# Side-chain preferences of an antibody Fv against a zinc-ribbon protein

The target was a zinc-ribbon domain-containing protein from Eubacteriales: MEKSEHKTARYKVISDTGGNRYRFFCEQSGMAMATTEIMHADTTEEELLLAWEAEGRRYFNRCGKCGKWVSDAMFNPEAAECVICTPWEESPVYCPRCGVQTQASDGFCRECGAKLRRERSGK

The starting Fv had these heavy (HC) and light (LC) chains, each numbered sequentially: VH: QVQLVQSGAEVKKPGASVKVSCKGSGYTFTSFWIHWVRQAPGQRLEWIGEINAKEGTTKYNQKFKGRVTLTVDISASTAYMELSSLRSEDTAVYYCAREDNFSNYLPGFAIWGQGTLVTVSS VL: DVVMTQSPLSLPVTPGEPASISCRSSQSLLNVDGYNYLNWYLQKPGQSPQLLIYGASNRASGVPDRFSGSGSGTDFTLKISRVEAEDVGVYYCMQVISEPYTFGQGTKVEIK

Here is the predicted structure of the unmutated complex.
Amino acid sequence: MEKSEHKTARYKVISDTGGNRYRFFCEQSGMAMATTEIMHADTTEEELLLAWEAEGRRYFNRCGKCGKWVSDAMFNPEAAECVICTPWEESPVYCPRCGVQTQASDGFCRECGAKLRRERSGK
Amino acid sequence: QVQLVQSGAEVKKPGASVKVSCKGSGYTFTSFWIHWVRQAPGQRLEWIGEINAKEGTTKYNQKFKGRVTLTVDISASTAYMELSSLRSEDTAVYYCAREDNFSNYLPGFAIWGQGTLVTVSS
Amino acid sequence: DVVMTQSPLSLPVTPGEPASISCRSSQSLLNVDGYNYLNWYLQKPGQSPQLLIYGASNRASGVPDRFSGSGSGTDFTLKISRVEAEDVGVYYCMQVISEPYTFGQGTKVEIK
């Protein structure tokens, strides 16, 4: 797996007949968000960026705090940050990391342990 | 529990169309691709295509391009496969499956629908 | 398309004995990331396929350790160290590197 340089999400190159496809993953959940068509460019770096801009980027949000590229499910748009950096104030119906259904009373996902909501400030 | 539940068996005449549904539950429907696979009696499994449950983007096995349409209804957490201009050789069990990524981001289909028998006969 | 070829197509076994199924691909399944994009499935009578092995050698959750996968490139093997009655069904290899994804013909394992 290539290091994230924050130009794109974490990715794999898939060697296919006739060229390379690129698969992009949410950097917090590890879920595959896109596998592109075969891409052609003059260099491998240009090929990656073409794949990212054409087919990958639209599935991702960049966390304003940690800089990771994350899926909509892992992103808190009110904070412009991923849900690991700024969890929701209320538990989501589905765990943003592993996708299993949660209960409103769950502070943590029963399957993967991800924190589902922020602790309330002292009252 | 994560599961995919498909619509019931269909009997169709040649030239008709069929639309099979696949409802996902117990997981975030829009975070995964749904694949369709069929199996004619006594034959191997055959991949039909895939659909992104969020964007509706599709890729098809070229064998079926022009006759198959994959769609999703996000609000119902349901994927659909429509196959047109049915022939007798389209008689098969049709499955939906969810693409999972395992250790080292290796793909596999651990979650399958129960299958939908489509029979095409005059 | 990548052609997947299994052998044998029929495999009668005695319970308690080992079984071995071969799968060969017309193109390499070894990706540039160093992994083989090969799955094994079991389809028991009247059921949907169930994933046994991913990445050529990794058992899926809940799969007994009597199942093992090996091989690389174009030649792969599924082994069952001691066949049990519940292992009957049709075994398929599947390549997941190149679209369209393709399956082998299947190997029917049944009790003698």
């Amino acid at each position: 797996m290539e290091k994230s340089e924050h130009k794109t999400a974490r990715y794999k190159v898939i060697s296919d007949t006739g060229g390379n496809r690129y698969r992009f993953f949410c950097e917090q959940s590890g879920m595959a968000m896109a596998t592109t068509e075969i891409m052609h460019a003059d260099t491998t770096e240009e090929e990656l960026l073409l794949a990212w801009e054409a087919e990958g980027r639209r599935y991702f949000n960049r966390c304003g705090k940690c800089g990771k590229w994350v899926s909509d499910a892992m992103f808190n748009p009110e904070a412009a940050e991923c849900v690991i950096c700024t969890p929701w104030e209320e538990s989501p119906v589905y765990c943003p990391r592993c996708g299993v259904q949660t209960q409103a009373s769950d502070g943590f996902c029963r399957e993967c342990g991800a924190k589902l909501r922020r602790e309330r400030s002292g009252k | 529990q994560v599961q995919l539940v498909q619509s019931g068996a269909e009997v169709k005449k040649p030239g008709a169309s069929v639309k099979v549904s696949c409802k996902g539950s117990g997981y975030t429907f829009t975070s995964f691709w749904i694949h369709w696979v069929r199996q004619a009696p006594g034959q191997r499994l055959e991949w039909i295509g895939e659909i992104n449950a969020k964007e509706g983007t599709t890729k098809y096995n070229q064998k079926f391009k022009g006759r198959v349409t994959l769609t999703v209804d996000i609000s119902a957490s349901t994927a659909y496969m429509e196959l047109s201009s049915l022939r007798s050789e389209d008689t098969a069990v049709y499955y939906c499956a969810r693409e999972d990524n395992f250790s080292n981001y290796l793909p596999g289909f651990a979650i399958w629908g129960q299958g939908t028998l489509v029979t095409v006969s005059s | 398309d990548v052609v997947m070829t299994q052998s044998p197509l029929s495999l009668p076994v005695t319970p308690g004995e080992p079984a071995s199924i071969s799968c060969r691909s017309s193109q390499s399944l070894l990706n540039v990331d160093g992994y083989n994009y090969l799955n094994w499935y079991l389809q028991k009578p009247g059921q949907s396929p169930q994933l046994l092995i991913y990445g050529a050698s990794n058992r899926a959750s809940g799969v007994p350790d009597r199942f093992s996968g090996s091989g690389s490139g174009t030649d792969f093997t599924l082994k069952i160290s001691r066949v049990e009655a519940e292992d009957v069904g049709v075994y398929y290899c599947m390549q997941v590197i190149s679209e369209p994804y393709t399956f082998g013909q299947g190997t029917k394992v049944e009790i003698k």

Binding was never measured, and every structure and outcome described here was a computational prediction.

## The light-chain loops

Round 1 introduced LC Tyr37Trp in CDR-L1, which scored about level with the starting design and was not kept. The tyrosine had hydrogen-bonded to target Lys12 and rested against Ile14. Tryptophan retained the Ile14 contact and traded the hydrogen bond for packing against target Arg23, while LC Glu99 came near the like-charged target Glu37. Gains and losses may have cancelled.

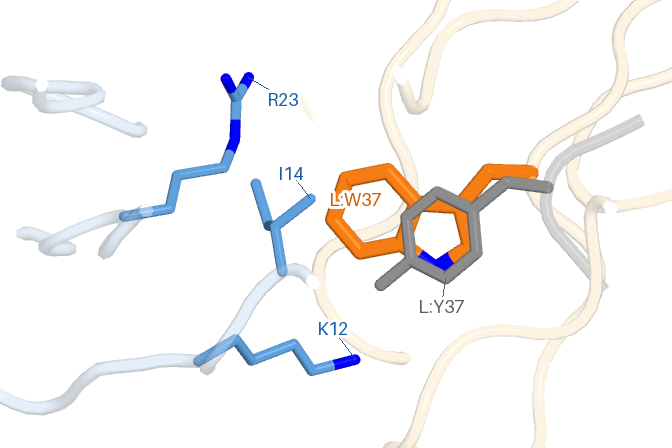
LC Tyr37Trp, with the old side chain in gray, the new one in orange, and target Lys12, Ile14 and Arg23 in blue. In every panel, a dashed line is a polar contact in that particular model; a bond that most other predictions lack is treated as absent in the text.

In round 2, LC Ser98Asn in CDR-L3 came out behind the parent sequence, the best design up to that point. Serine had formed a hydrogen bond with target Asp16. The variant could not be placed reliably, but its larger amide may have fitted less well than the compact hydroxyl.

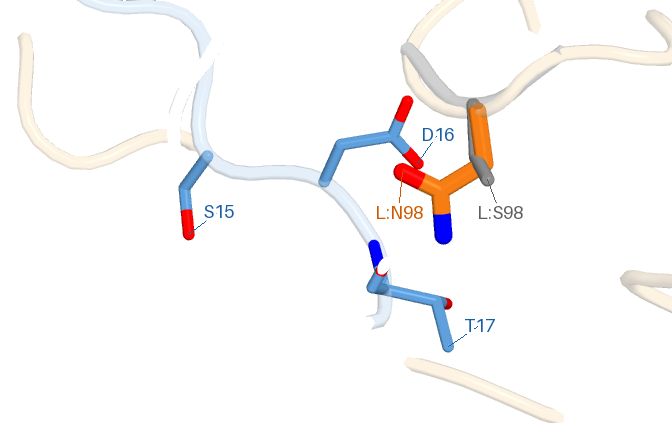
LC Ser98Asn, overlaid on the parent pose beside target Ser15, Asp16 and Thr17.

LC Asn31Ala, the CDR-L1 edit of round 3, scored far below the parent sequence. Asparagine had hydrogen-bonded to the backbone of target Val13 and Ser15 and lain against Ile14. The variant's position was uncertain, but a methyl group cannot make such bonds to a strand, which probably explained the loss.

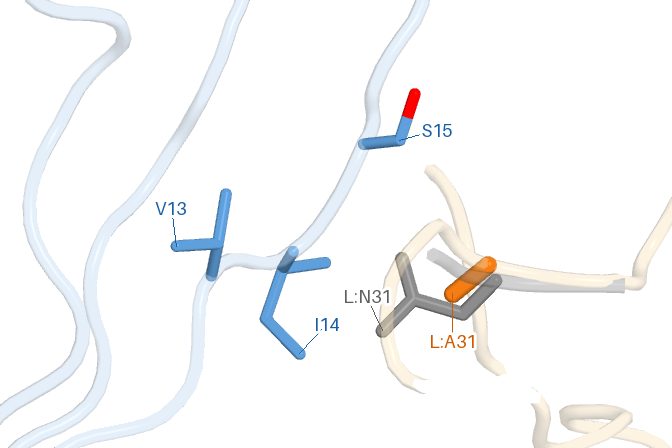
LC Asn31Ala, overlaid on the parent pose beside target Val13, Ile14 and Ser15.

Round 4 tested LC Asn31Pro, and predicted binding was again much weaker, with no dependable structure. Proline, like alanine, lacks a polar side chain, so both results suggested a need for the amide's bonds to the target backbone.

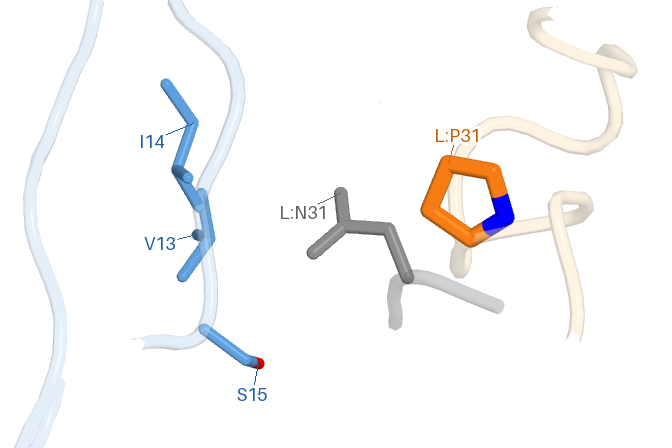
LC Asn31Pro beside target Val13, Ile14 and Ser15.

## CDR-H3 and the edge of CDR-H2

In round 5, HC Tyr105Ser in CDR-H3 scored below the parent sequence. Tyrosine had hydrogen-bonded to target Arg10 and nestled among Arg10, Lys12, Phe25 and Gly30. No trustworthy arrangement emerged for serine, which was presumably too short to cover this surface despite keeping a hydroxyl.

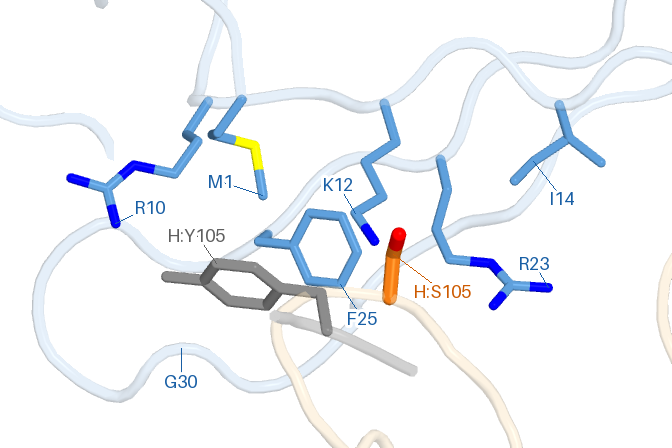
HC Tyr105Ser, superposed on the parent pose among target residues including Arg10, Lys12, Phe25 and Gly30.

HC Lys59Tyr in CDR-H2 weakened predicted binding in round 6. Lysine had sat near the like-charged target Arg21, but had also hydrogen-bonded to the backbone of Thr35 and Thr36. Those bonds may have outweighed the repulsion, although the tyrosine's contacts could not be established.

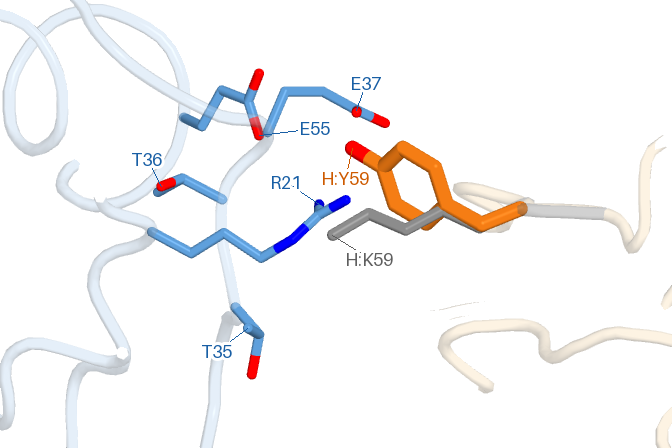
HC Lys59Tyr, superposed on the parent pose near target Arg21, Thr35, Thr36 and Glu37.

## The target strand from Lys12 to Asp16

Round 7 made LC Asp33Thr in CDR-L1, which came out far behind in the prediction. Aspartate had lain against target Lys12 and formed a salt bridge with it. The variant had no reliable placement, and the loss of charge pairing was the likeliest cause.

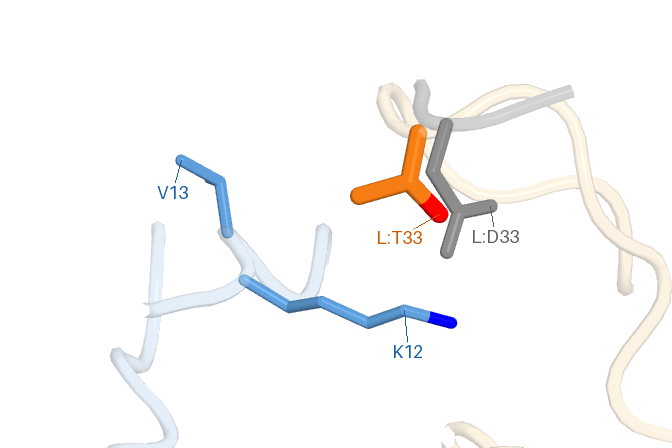
LC Asp33Thr, laid onto the parent pose beside target Lys12 and Val13.

LC Ser98Gln scored below the parent sequence in round 8, and its contacts were uncertain. Both amides had now fared worse than serine, suggesting that the hydrogen bond to target Asp16 was best made by a small side chain. The starting design remained the parent sequence.

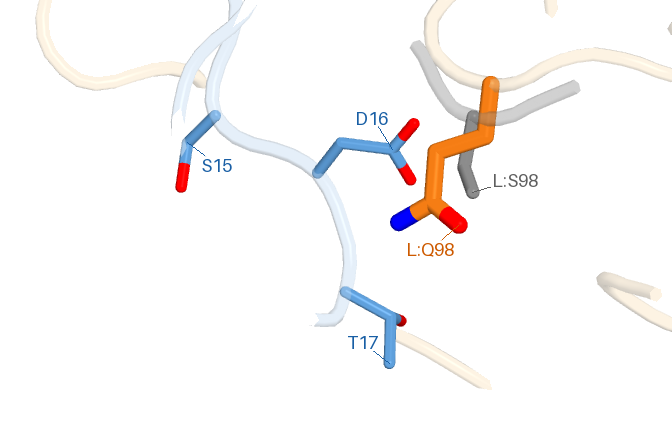
LC Ser98Gln beside target Ser15, Asp16 and Thr17.

## The target helix at Arg58 and Tyr59

With HC Glu55Asp in CDR-H2, round 9 gave much stronger predicted binding. Glutamate had only leaned on target Tyr59. Aspartate kept that contact, hydrogen-bonded to Tyr59 and formed a salt bridge with Arg58, so a side chain one methylene shorter apparently positioned the same charge better. Elsewhere, LC Glu99 gained a backbone hydrogen bond to target Asp16 and packing against Arg21, though it also approached the like-charged Glu37. This variant became the parent sequence.

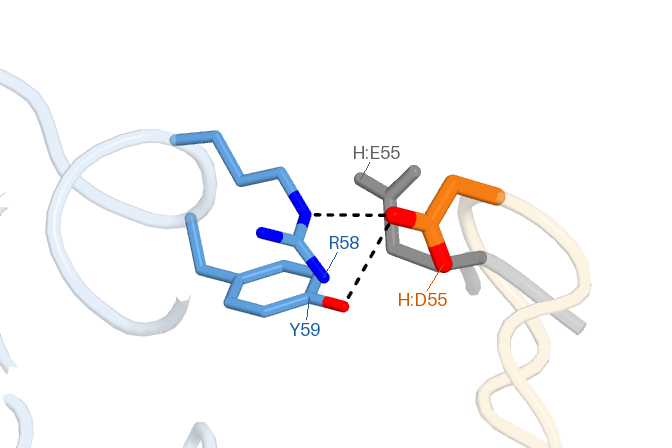
HC Glu55Asp beside target Arg58 and Tyr59.

In round 10, HC Asp55Gly came out behind the new parent sequence. Glycine held no lasting contact with the target, which supported the inference that the carboxylate's bonds to Arg58 and Tyr59 mattered. HC Lys54 gained packing against target Asp72, while LC Asn31 lost its packing against target Ile14. Aspartate was retained.

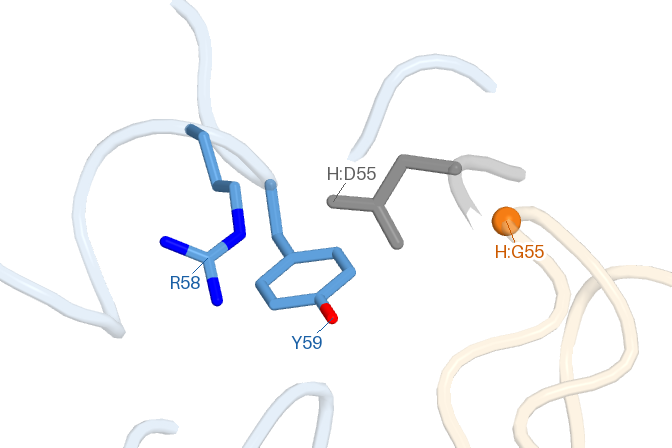
HC Asp55Gly beside target Arg58 and Tyr59.

## Aromatic residues of CDR-L1 and CDR-H1

LC Tyr37His, in round 11, scored far below the parent sequence. Tyrosine had engaged target Lys12 and Ile14, whereas the histidine variant could not be positioned with confidence. Since tryptophan had been tolerated without the Lys12 hydrogen bond, the position probably needed a large, fairly hydrophobic ring against Ile14.

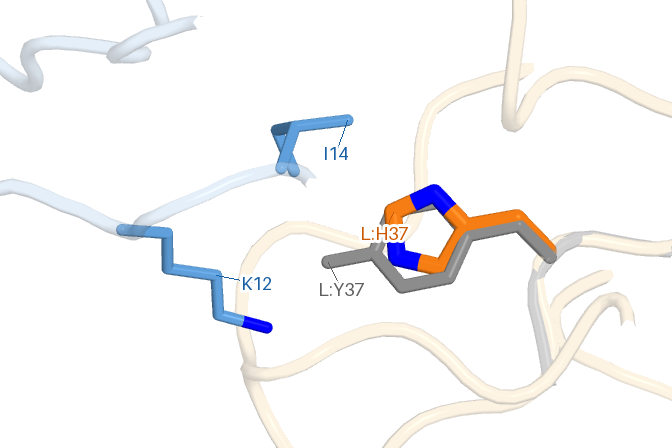
LC Tyr37His, overlaid on the parent pose beside target Lys12 and Ile14.

Round 12 introduced HC Trp33Tyr in CDR-H1, which came out ahead in the prediction and was carried forward. Both rings rested on target Ala34, but the hydrogen bond moved from the backbone of Met33 to that of Thr35. HC Lys59 gained packing against target Glu37, as did HC Asn101 against target Met31. LC Val96 added a backbone hydrogen bond to target Arg23, and LC Glu99 was no longer close to Glu37. The smaller ring may have let the surrounding loops settle more favorably.

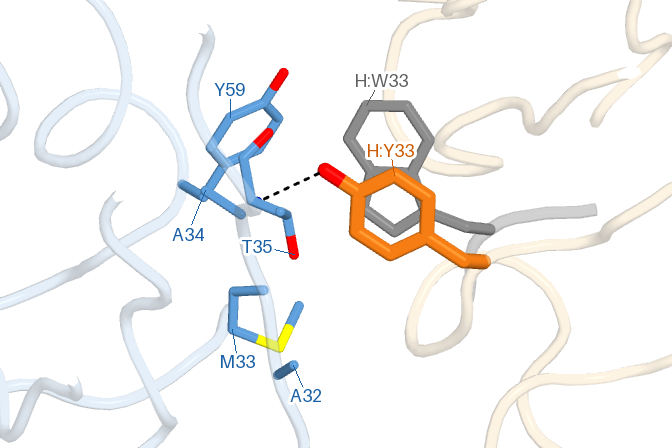
HC Trp33Tyr beside target Ala32, Met33, Ala34, Thr35 and Tyr59.

The neighboring edit, HC Phe32Gly, left predicted binding essentially unchanged in round 13 and was not kept. Phenylalanine had rested on target Met31, while glycine merely grazed Ala32 and Met33. HC Lys54 gained a hydrogen bond to the backbone of target Arg58. Hydrogen bonds from HC Asn101 to target Ala32 and from LC Val96 to target Arg23 disappeared, along with LC Asn31's packing against target Ile14. The contacts did not readily explain why these losses cost so little.

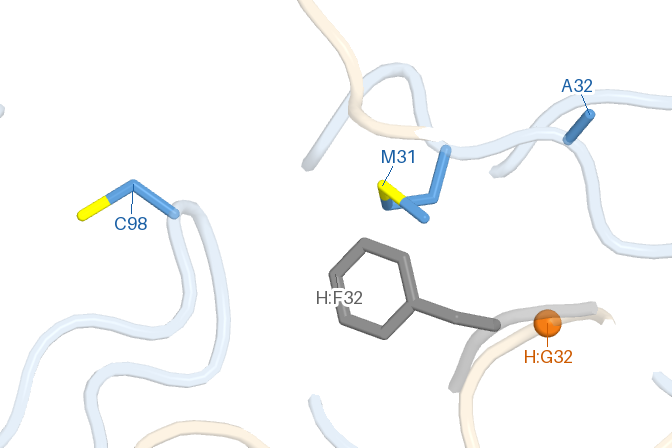
HC Phe32Gly beside target Met31, Ala32 and Cys98.

## Loop residues facing the target strands

In round 14, HC Asn104Asp in CDR-H3 scored about even with the parent sequence, which was retained. Both residues hydrogen-bonded to target Lys12 through their own backbone, which probably made the choice of side chain less important.

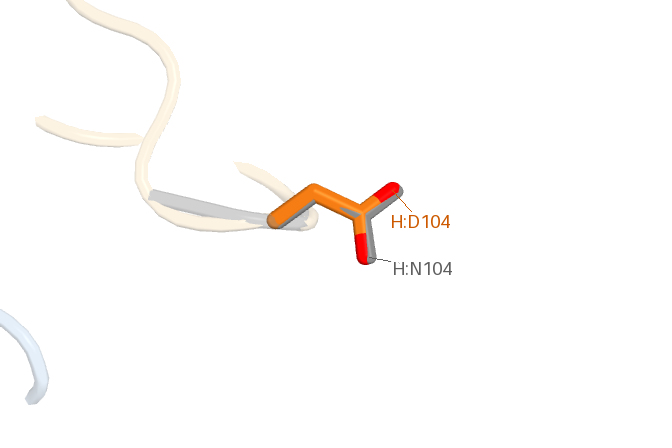
HC Asn104Asp, with no target residue near enough to be drawn.

LC Val32Trp in CDR-L1 fell far behind in round 15. Valine had sat against target Val13. The variant gave no dependable structure, but the indole was plausibly too bulky for this small hydrophobic contact.

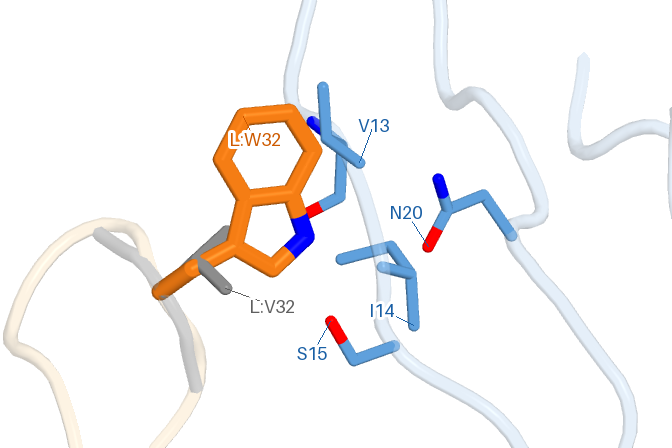
LC Val32Trp, laid onto the parent pose beside target Val13, Ile14, Ser15 and Asn20.

Round 16 tested HC Asn52Asp in CDR-H2, and predicted binding was much weaker. Asparagine had hydrogen-bonded to the backbone of target Met33 and touched Tyr59. The new contacts were uncertain, but aspartate is similar in size, so the missing hydrogen-bond donor or the added charge was probably responsible.

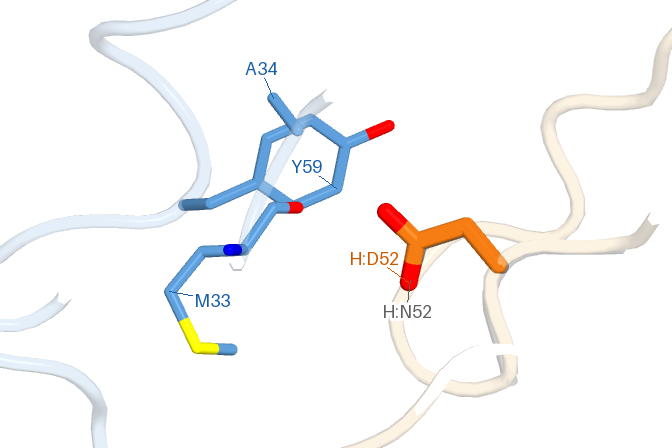
HC Asn52Asp, superposed on the parent pose beside target Met33, Ala34 and Tyr59.

## The interface as a whole

The best design carried HC Glu55Asp and HC Trp33Tyr and scored far above the start in the prediction: VH: QVQLVQSGAEVKKPGASVKVSCKGSGYTFTSFYIHWVRQAPGQRLEWIGEINAKDGTTKYNQKFKGRVTLTVDISASTAYMELSSLRSEDTAVYYCAREDNFSNYLPGFAIWGQGTLVTVSS VL: DVVMTQSPLSLPVTPGEPASISCRSSQSLLNVDGYNYLNWYLQKPGQSPQLLIYGASNRASGVPDRFSGSGSGTDFTLKISRVEAEDVGVYYCMQVISEPYTFGQGTKVEIK

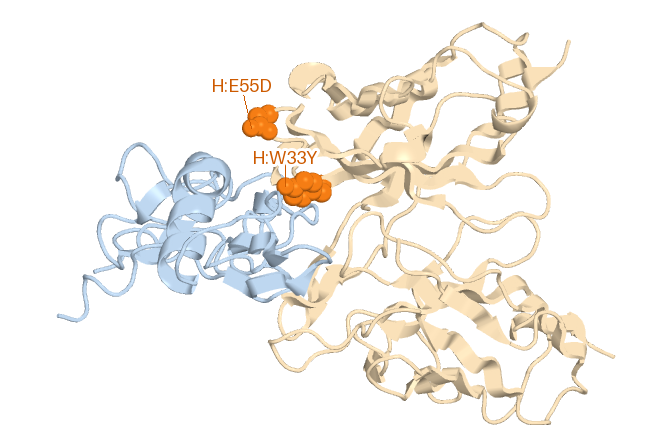
The final complex, with the target in pale blue, the binder in pale orange and the side chains that differ from the start as orange spheres.

Along the target strand from Lys12 to Asp16, the predictions favored an amide at LC 31 to bond the backbone, a compact hydrophobic residue at LC 32 against Val13, and a carboxylate at LC 33 paired with Lys12. They also preferred a large aromatic ring at LC 37 over Ile14, a small hydroxyl at LC 98 beside Asp16, and tyrosine at HC 105 among target Arg10, Lys12 and Phe25.

At the target helix, they favored the short carboxylate of HC Asp55 against Arg58 and Tyr59. The target backbone from Met33 to Thr36 was best met by side chains able to donate hydrogen bonds: HC Asn52, Tyr33 and Lys59. HC 32 and HC 104 tolerated the one edit tried at each.

The predictions argued against removing the amides at LC 31 and HC 52 or the charges at LC 33, HC 55 and HC 59. They likewise disfavored added bulk at LC 32 and LC 98, and smaller side chains at LC 37 and HC 105.